# Side-chain swaps in a nanobody against an ankyrin repeat protein

The binder, a nanobody, covered a surface of helices, loops and an extended N-terminal strand on an ankyrin repeat domain-containing protein from Actinomycetes. This surface mixed acidic side chains with exposed aromatic rings.

Target sequence: MEHEAAAYEPMTPAHLAVEHGDLRELTRLLDAGADPNEVWSNMTLLVHAIDMEADGATQTGKPLDASCTAVLLAYGADPERPSPDGTIPRLYAFHYRHGLAVRLLEAHIARRHGGTMQNPCPEFPPAEPHR

Starting binder: DVQLQESGGGSVQAGGSLTLSCTASGLEDNSNRMGWYRQAPGKERELIATISSGGFTTYKDSVQGRFIITRDNTGDNTKSTVTLQMNRLKPEDTAVYYCNTLIRSRAISTWGQGTRVTVSS

Predicted complex (target, then binder):
Amino acid sequence: MEHEAAAYEPMTPAHLAVEHGDLRELTRLLDAGADPNEVWSNMTLLVHAIDMEADGATQTGKPLDASCTAVLLAYGADPERPSPDGTIPRLYAFHYRHGLAVRLLEAHIARRHGGTMQNPCPEFPPAEPHR
Amino acid sequence: DVQLQESGGGSVQAGGSLTLSCTASGLEDNSNRMGWYRQAPGKERELIATISSGGFTTYKDSVQGRFIITRDNTGDNTKSTVTLQMNRLKPEDTAVYYCNTLIRSRAISTWGQGTRVTVSS
């Protein structure tokens, strides 16, 4: 991409559904043939879902939610495929302390490998309650 | 509209330090994920550090422990500044460094124009 014209990259419909947590629209698009591994702005749908879910919980104080991550995995998103920028879904989820996503990703990876997870993420350290 | 202004690039000897800065202005809220990428000549642009709106950070292995990303959201919601402190620089860190932000309120991602870093042996 030697001659870059895109200073702005609008979200695709599937990525917009993920961003808004719109499970109805996300499943409608996936049922209609949308690629569960679709890329926008150097993020796969799966990495975008992990990012949105972890960041949303931090910003709002709401409980951690893994709904988009779970839907994407159920529709065949590759739990191991890095985003084009090199972001690995399981490690990204771990760094953001998205424990539900880590467990979902590891379960799906394990099933692909006969029930055994290679190189599982370590346990999260305890939150630091006082500073 | 959202504008990204990068600064702090330049030339330094190996082992030296540089601090890059990126200010995103024209924001509608402070929910934006920000990051630093770099592109060396003949190579693809690579993500090197990210910081979420809540302050969670990630680093590429090659810069872990040498680079520190920080974020200042103080003040109003229209402005965020991200800083990349680059220590113990190596010639392989030579690249154009780009700031990126995900603007959730507009459902877009945008890039700065880049700032050049040159590390001499």

All structures and binding effects here are a model's estimates, not measurements. Numbering runs sequentially along each chain rather than by an antibody scheme. Swaps were always in the binder, and each variant was built on and compared with the incumbent, the best design so far.

## 1. A107W and S109E

In CDR3, A107 touched the target's M11 and paired with its backbone. S109 paired with the backbone of target E9, lay against W40 and hydrogen-bonded to S41.

Carrying both swaps, the binder was predicted to attach far less firmly. No reliable pose emerged. Glutamate may have been repelled by the target's E9, though the bulky tryptophan could also have been responsible.

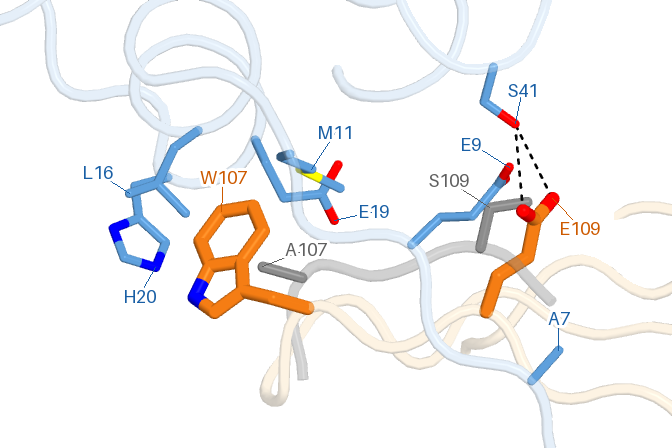
A107W and S109E near target E9, M11 and S41, with old side chains gray, new ones orange and target residues blue. The close-ups each come from a single predicted structure, whose polar contacts are dashed; the text follows the consensus of the predictions, so the two can differ.

## 2. A107Y and S109M

The same alanine and serine, paired with target M11 and E9, became tyrosine and methionine.

Introducing them left the predicted affinity about level, so the incumbent stayed. Both backbone pairings survived. Y107 reached the target's L16, E19 and H20, while M109 rested on W40 and S41. Binder R104 lost its salt bridge to target D55, perhaps offsetting the added packing.

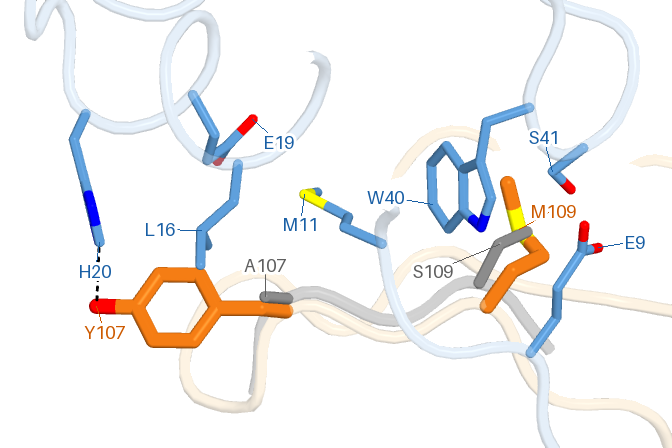
A107Y and S109M with target E9, M11, L16, E19, H20, W40 and S41.

## 3. S53T and S109L

S53 in CDR2 hydrogen-bonded to the target's D55 and Q59, while S109 sat by E9, W40 and S41.

The pair was likely a wash, and neither swap was kept. T53 gave up both hydrogen bonds, while L109 retained the backbone pairing and leaned on all three neighbours. Position 109 apparently had room for a flexible hydrophobic side chain.

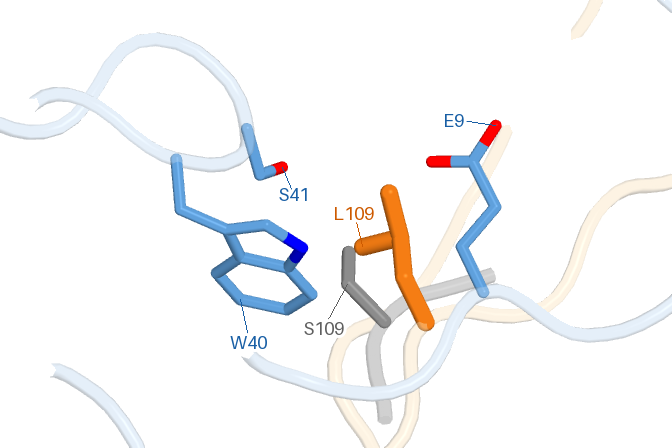
S109L beside target E9, W40 and S41.

## 4. I108L and S109P

I108 lay along the target's Y8, E9 and P10, next to the backbone link between S109 and target E9.

With these swaps, the binder was expected to hold much more weakly. The model could not place it with confidence. Proline lacks the amide hydrogen used in strand pairing, making it the likelier cause, although leucine was not tested alone.

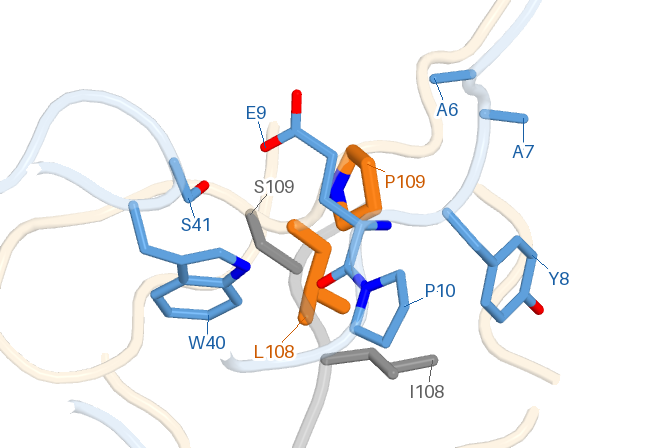
I108L and S109P, overlaid on the incumbent's pose, along target A6 to P10.

## 5. S31F and T110Q

S31 in CDR1 only grazed the target's D55 and Q59. T110 in CDR3 hydrogen-bonded to the backbone of target A7.

These swaps kept the computed affinity roughly unchanged and were not retained. F31 settled against Q59 and Q110 preserved the bond to A7, so the larger side chains seemed to fit without adding much.

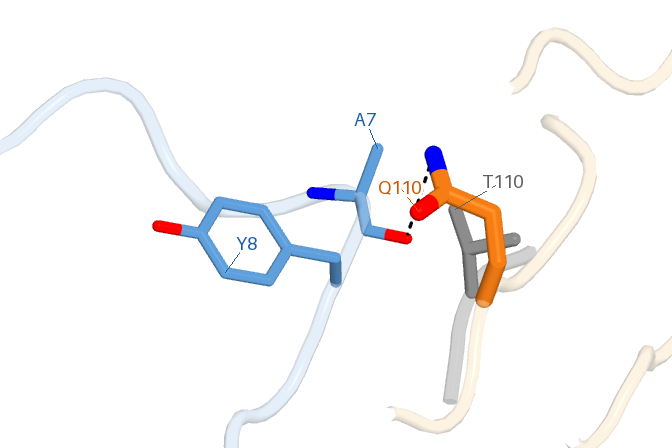
T110Q beside target A7 and Y8.

## 6. S31R and I108Y

S31, at the fringe of target D55 and Q59, became arginine. I108, along target Y8 to P10, became tyrosine.

The combination was a predicted improvement and became the incumbent. R31 formed salt bridges with the target's E19 and D55, while binder R104 let go of D55. Y108 contacted only Y8. A positive charge plausibly suited this acidic patch better than phenylalanine had, but the two swaps' contributions could not be separated.

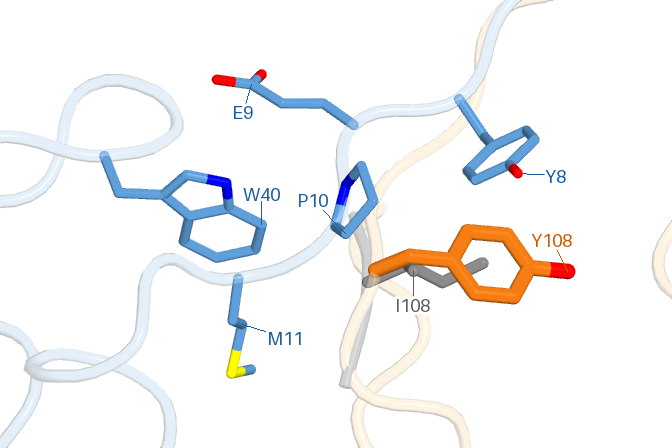
I108Y with target Y8, E9, P10, M11 and W40.

## 7. F56Y

In the incumbent, F56 of CDR2 rested against the target's T87, Y92 and H95.

Carrying F56Y, the binder was predicted to attach more firmly, and the swap was kept. Tyrosine touched the same residues, and binder S53 formed a hydrogen bond to target D55. The added hydroxyl may have suited these partly polar surroundings, but it showed no bond of its own to explain the gain.

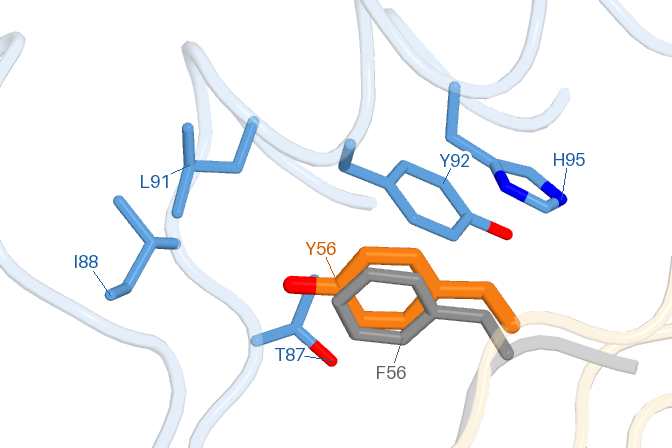
F56Y among target T87, I88, L91, Y92 and H95.

## 8. R33F and S109E

R33 in CDR1 now formed a salt bridge with target D85, hydrogen-bonded to T87 and Y92, and touched M43. S109 bonded to target E9 and lay against W40.

Introducing this pair sharply lowered the predicted affinity. No dependable pose was found. Phenylalanine could supply none of arginine's polar bonds, and glutamate again put an acid near the target's E9, so either could have been responsible.

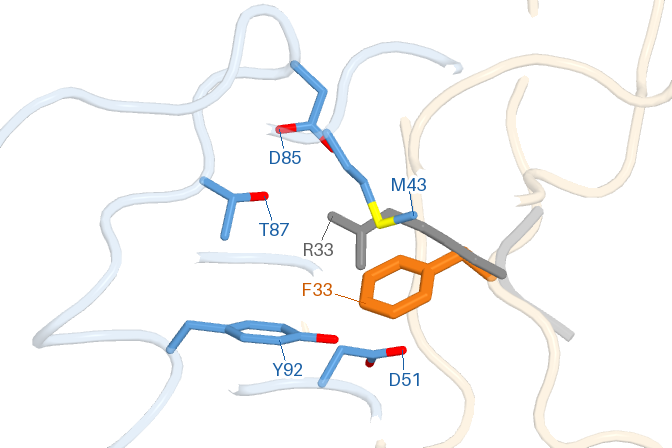
R33F, overlaid on the incumbent's pose, near target M43, D51, D85, T87 and Y92.

## 9. R33K and T58Q

R33 contacted target M43, D85, T87 and Y92. T58 in CDR2 lay along the target's D85 to T87 loop, bonding to the backbone of D85.

This variant was likely a setback and was dropped. K33 kept the salt bridge but lost the other contacts, while Q58 shifted its bond to the backbone of G86. Charge alone seemed insufficient at 33, where arginine's broad guanidinium could serve several partners, though Q58 may have contributed.

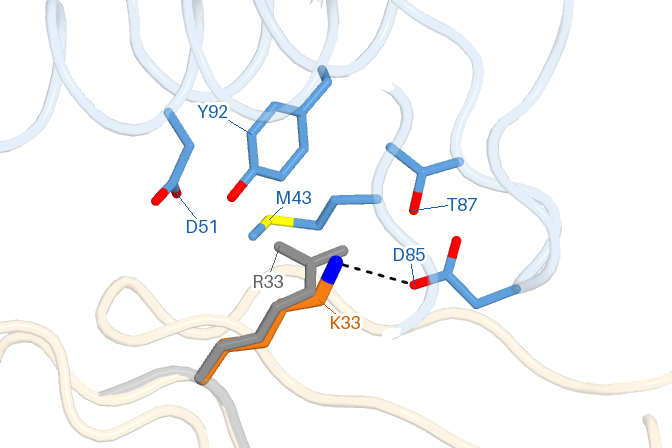
R33K with target M43, D51, D85, T87 and Y92.

## 10. S53D and L102Q

S53 hydrogen-bonded to target D55, and L102 in CDR3 leaned on target W40.

With both swaps, the modelled binder held more firmly, and it became the incumbent. Q102 stayed on W40 and added a hydrogen bond to S41, suggesting that an amide suited this polar edge. D53 bonded to target Y96 but sat close to the like-charged D51, so its net contribution was unclear.

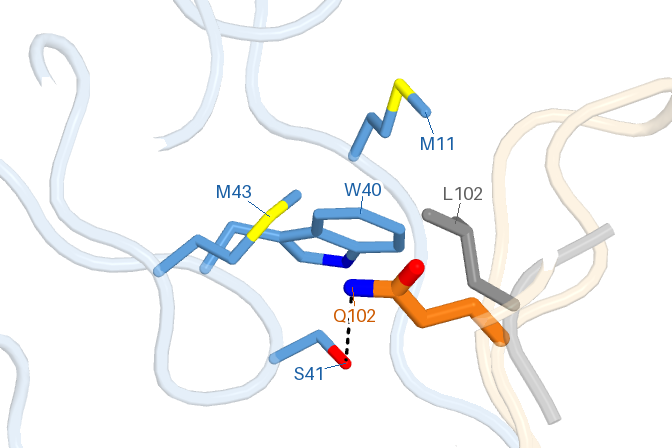
L102Q beside target M11, W40, S41 and M43.

## 11. T50I and S109A

T50 in CDR2 touched target D85, while S109 held target E9 through backbone pairing and a further hydrogen bond.

These swaps greatly reduced the expected affinity. The model offered no trustworthy pose. Both removed a hydroxyl near an acid, but methionine and leucine had been tolerated at 109. Suspicion therefore fell on the hydrophobic isoleucine beside D85, or on alanine's small size.

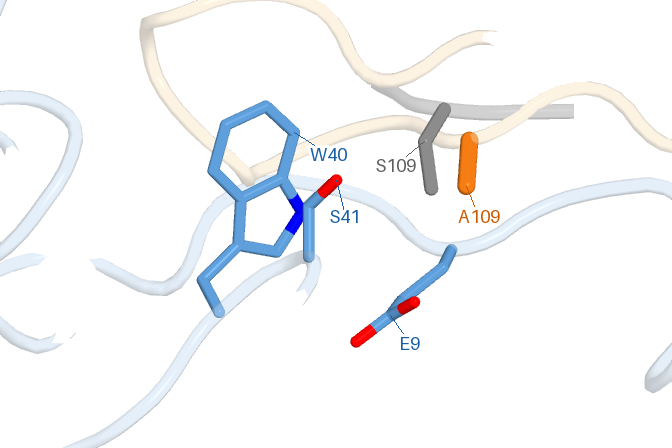
S109A, overlaid on the incumbent's pose, near target E9, W40 and S41.

## 12. A107I and S109H

A107 and S109 still paired with the backbones of target M11 and E9, respectively.

The double swap was predicted to be a severe setback. I107 now paired with E9 and H109 with A7, so the strands had slipped by two residues. Binder R31 also lost its salt bridge to target E19. The new side chains may have fitted the original alignment poorly, although size alone could not explain it, since tyrosine and methionine had fitted.

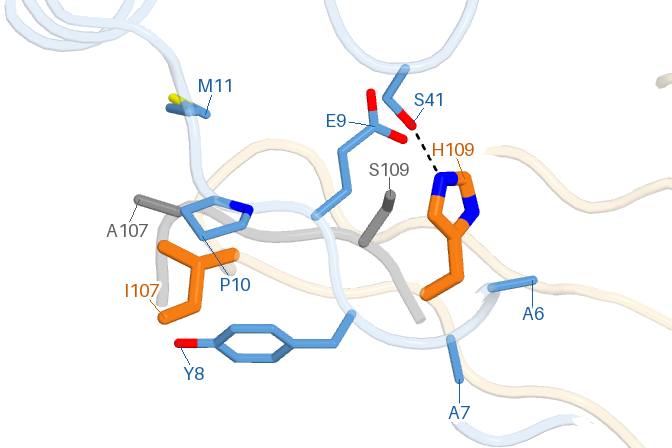
A107I and S109H along target A6 to M11, with S41.

## 13. D53G and Y108M

D53 bonded to target Y96 while lying near D51, and Y108 rested on target Y8.

Carrying these swaps, the binder was expected to attach more firmly, and both were kept. G53 hardly contacted Y96 but removed the charge near D51. M108 stayed on Y8, where binder I103 and T110 joined it. Relieved repulsion, closer packing around a flexible methionine, or both could explain the gain.

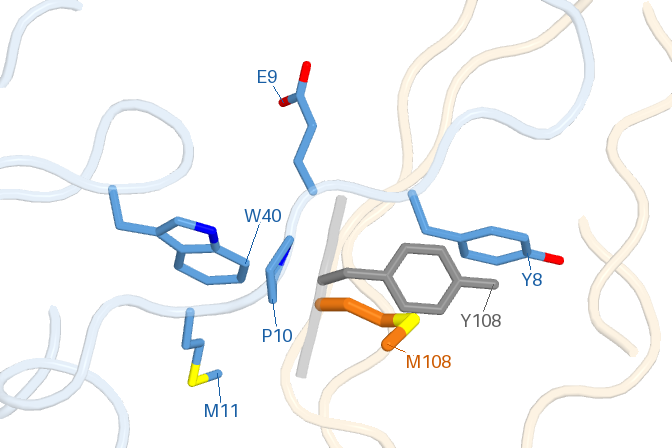
Y108M with target Y8, E9, P10, M11 and W40.

## 14. G55I

The binder's G55, in CDR2, only brushed the target's H95 and Y96.

Introducing G55I cut the predicted affinity steeply. Isoleucine made little contact with Y96, and hydrogen bonds shifted nearby, with binder T50 losing its bond to target D85. The direct contacts hardly explained so large a drop. The loop may have needed a backbone shape that glycine adopts easily and isoleucine does not.

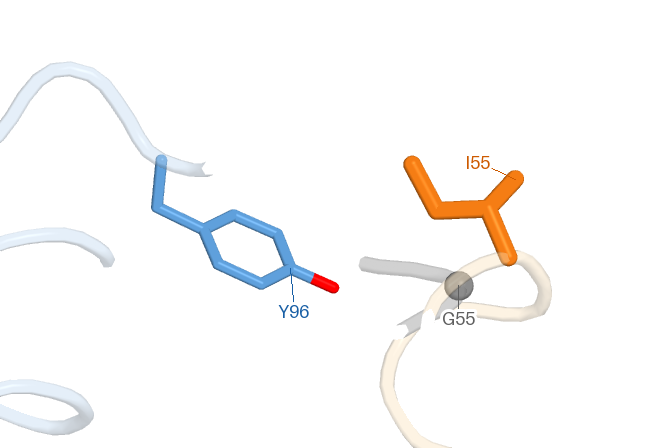
G55I beside target Y96.

## 15. R33S and M108Y

R33 engaged target M43, D85 and Y92, and M108 lay on target Y8.

This pair was likely a major setback. No convincing pose remained. Tyrosine at 108 had served in earlier incumbents, which pointed toward R33S: serine was uncharged and probably too short to reach arginine's partners.

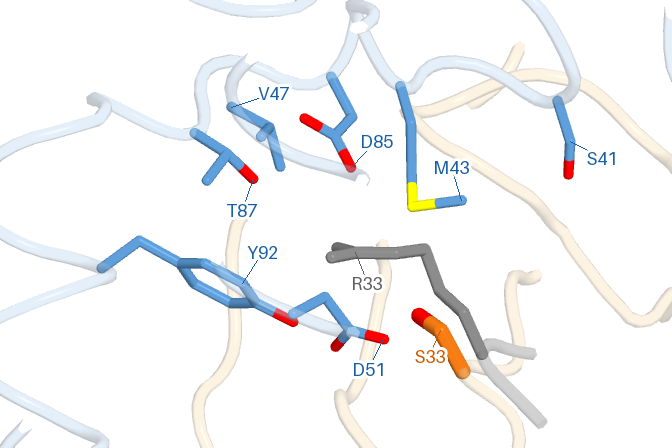
R33S, overlaid on the incumbent's pose, near target M43, D51, D85, T87 and Y92.

## What the target wants

The best design was variant 13, predicted to bind far better than the start, with a confidently modelled interface. It carried S31R, S53G, F56Y, L102Q and I108M.

Final binder: DVQLQESGGGSVQAGGSLTLSCTASGLEDNRNRMGWYRQAPGKERELIATISGGGYTTYKDSVQGRFIITRDNTGDNTKSTVTLQMNRLKPEDTAVYYCNTQIRSRAMSTWGQGTRVTVSS

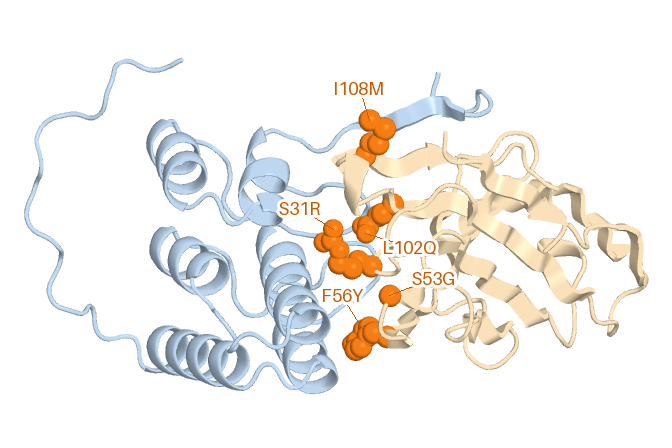
The final complex, with the target pale blue, the binder pale orange and side chains that differ from the start as orange spheres.

The predictions favored arginines facing the target's acids: binder R31 against E19 and D55, R104 against E19 and D51, and R33 against D85. They also favored keeping binder positions 107 and 109 paired with the backbones of target M11 and E9. Alanine and serine served there, and larger replacements at best broke even.

Around these anchors, the preferred binder had tyrosine at 56 against target Y92 and H95, glutamine at 102 beside W40 and S41, methionine at 108 on Y8, and glycines at 53 and 55. Of the retained swaps, only F56Y was tested alone.

The predictions argued against isoleucine at binder position 55 and, from paired swaps, against replacing R33, putting glutamate or proline at 109, or making changes that shift the CDR3 strand out of alignment.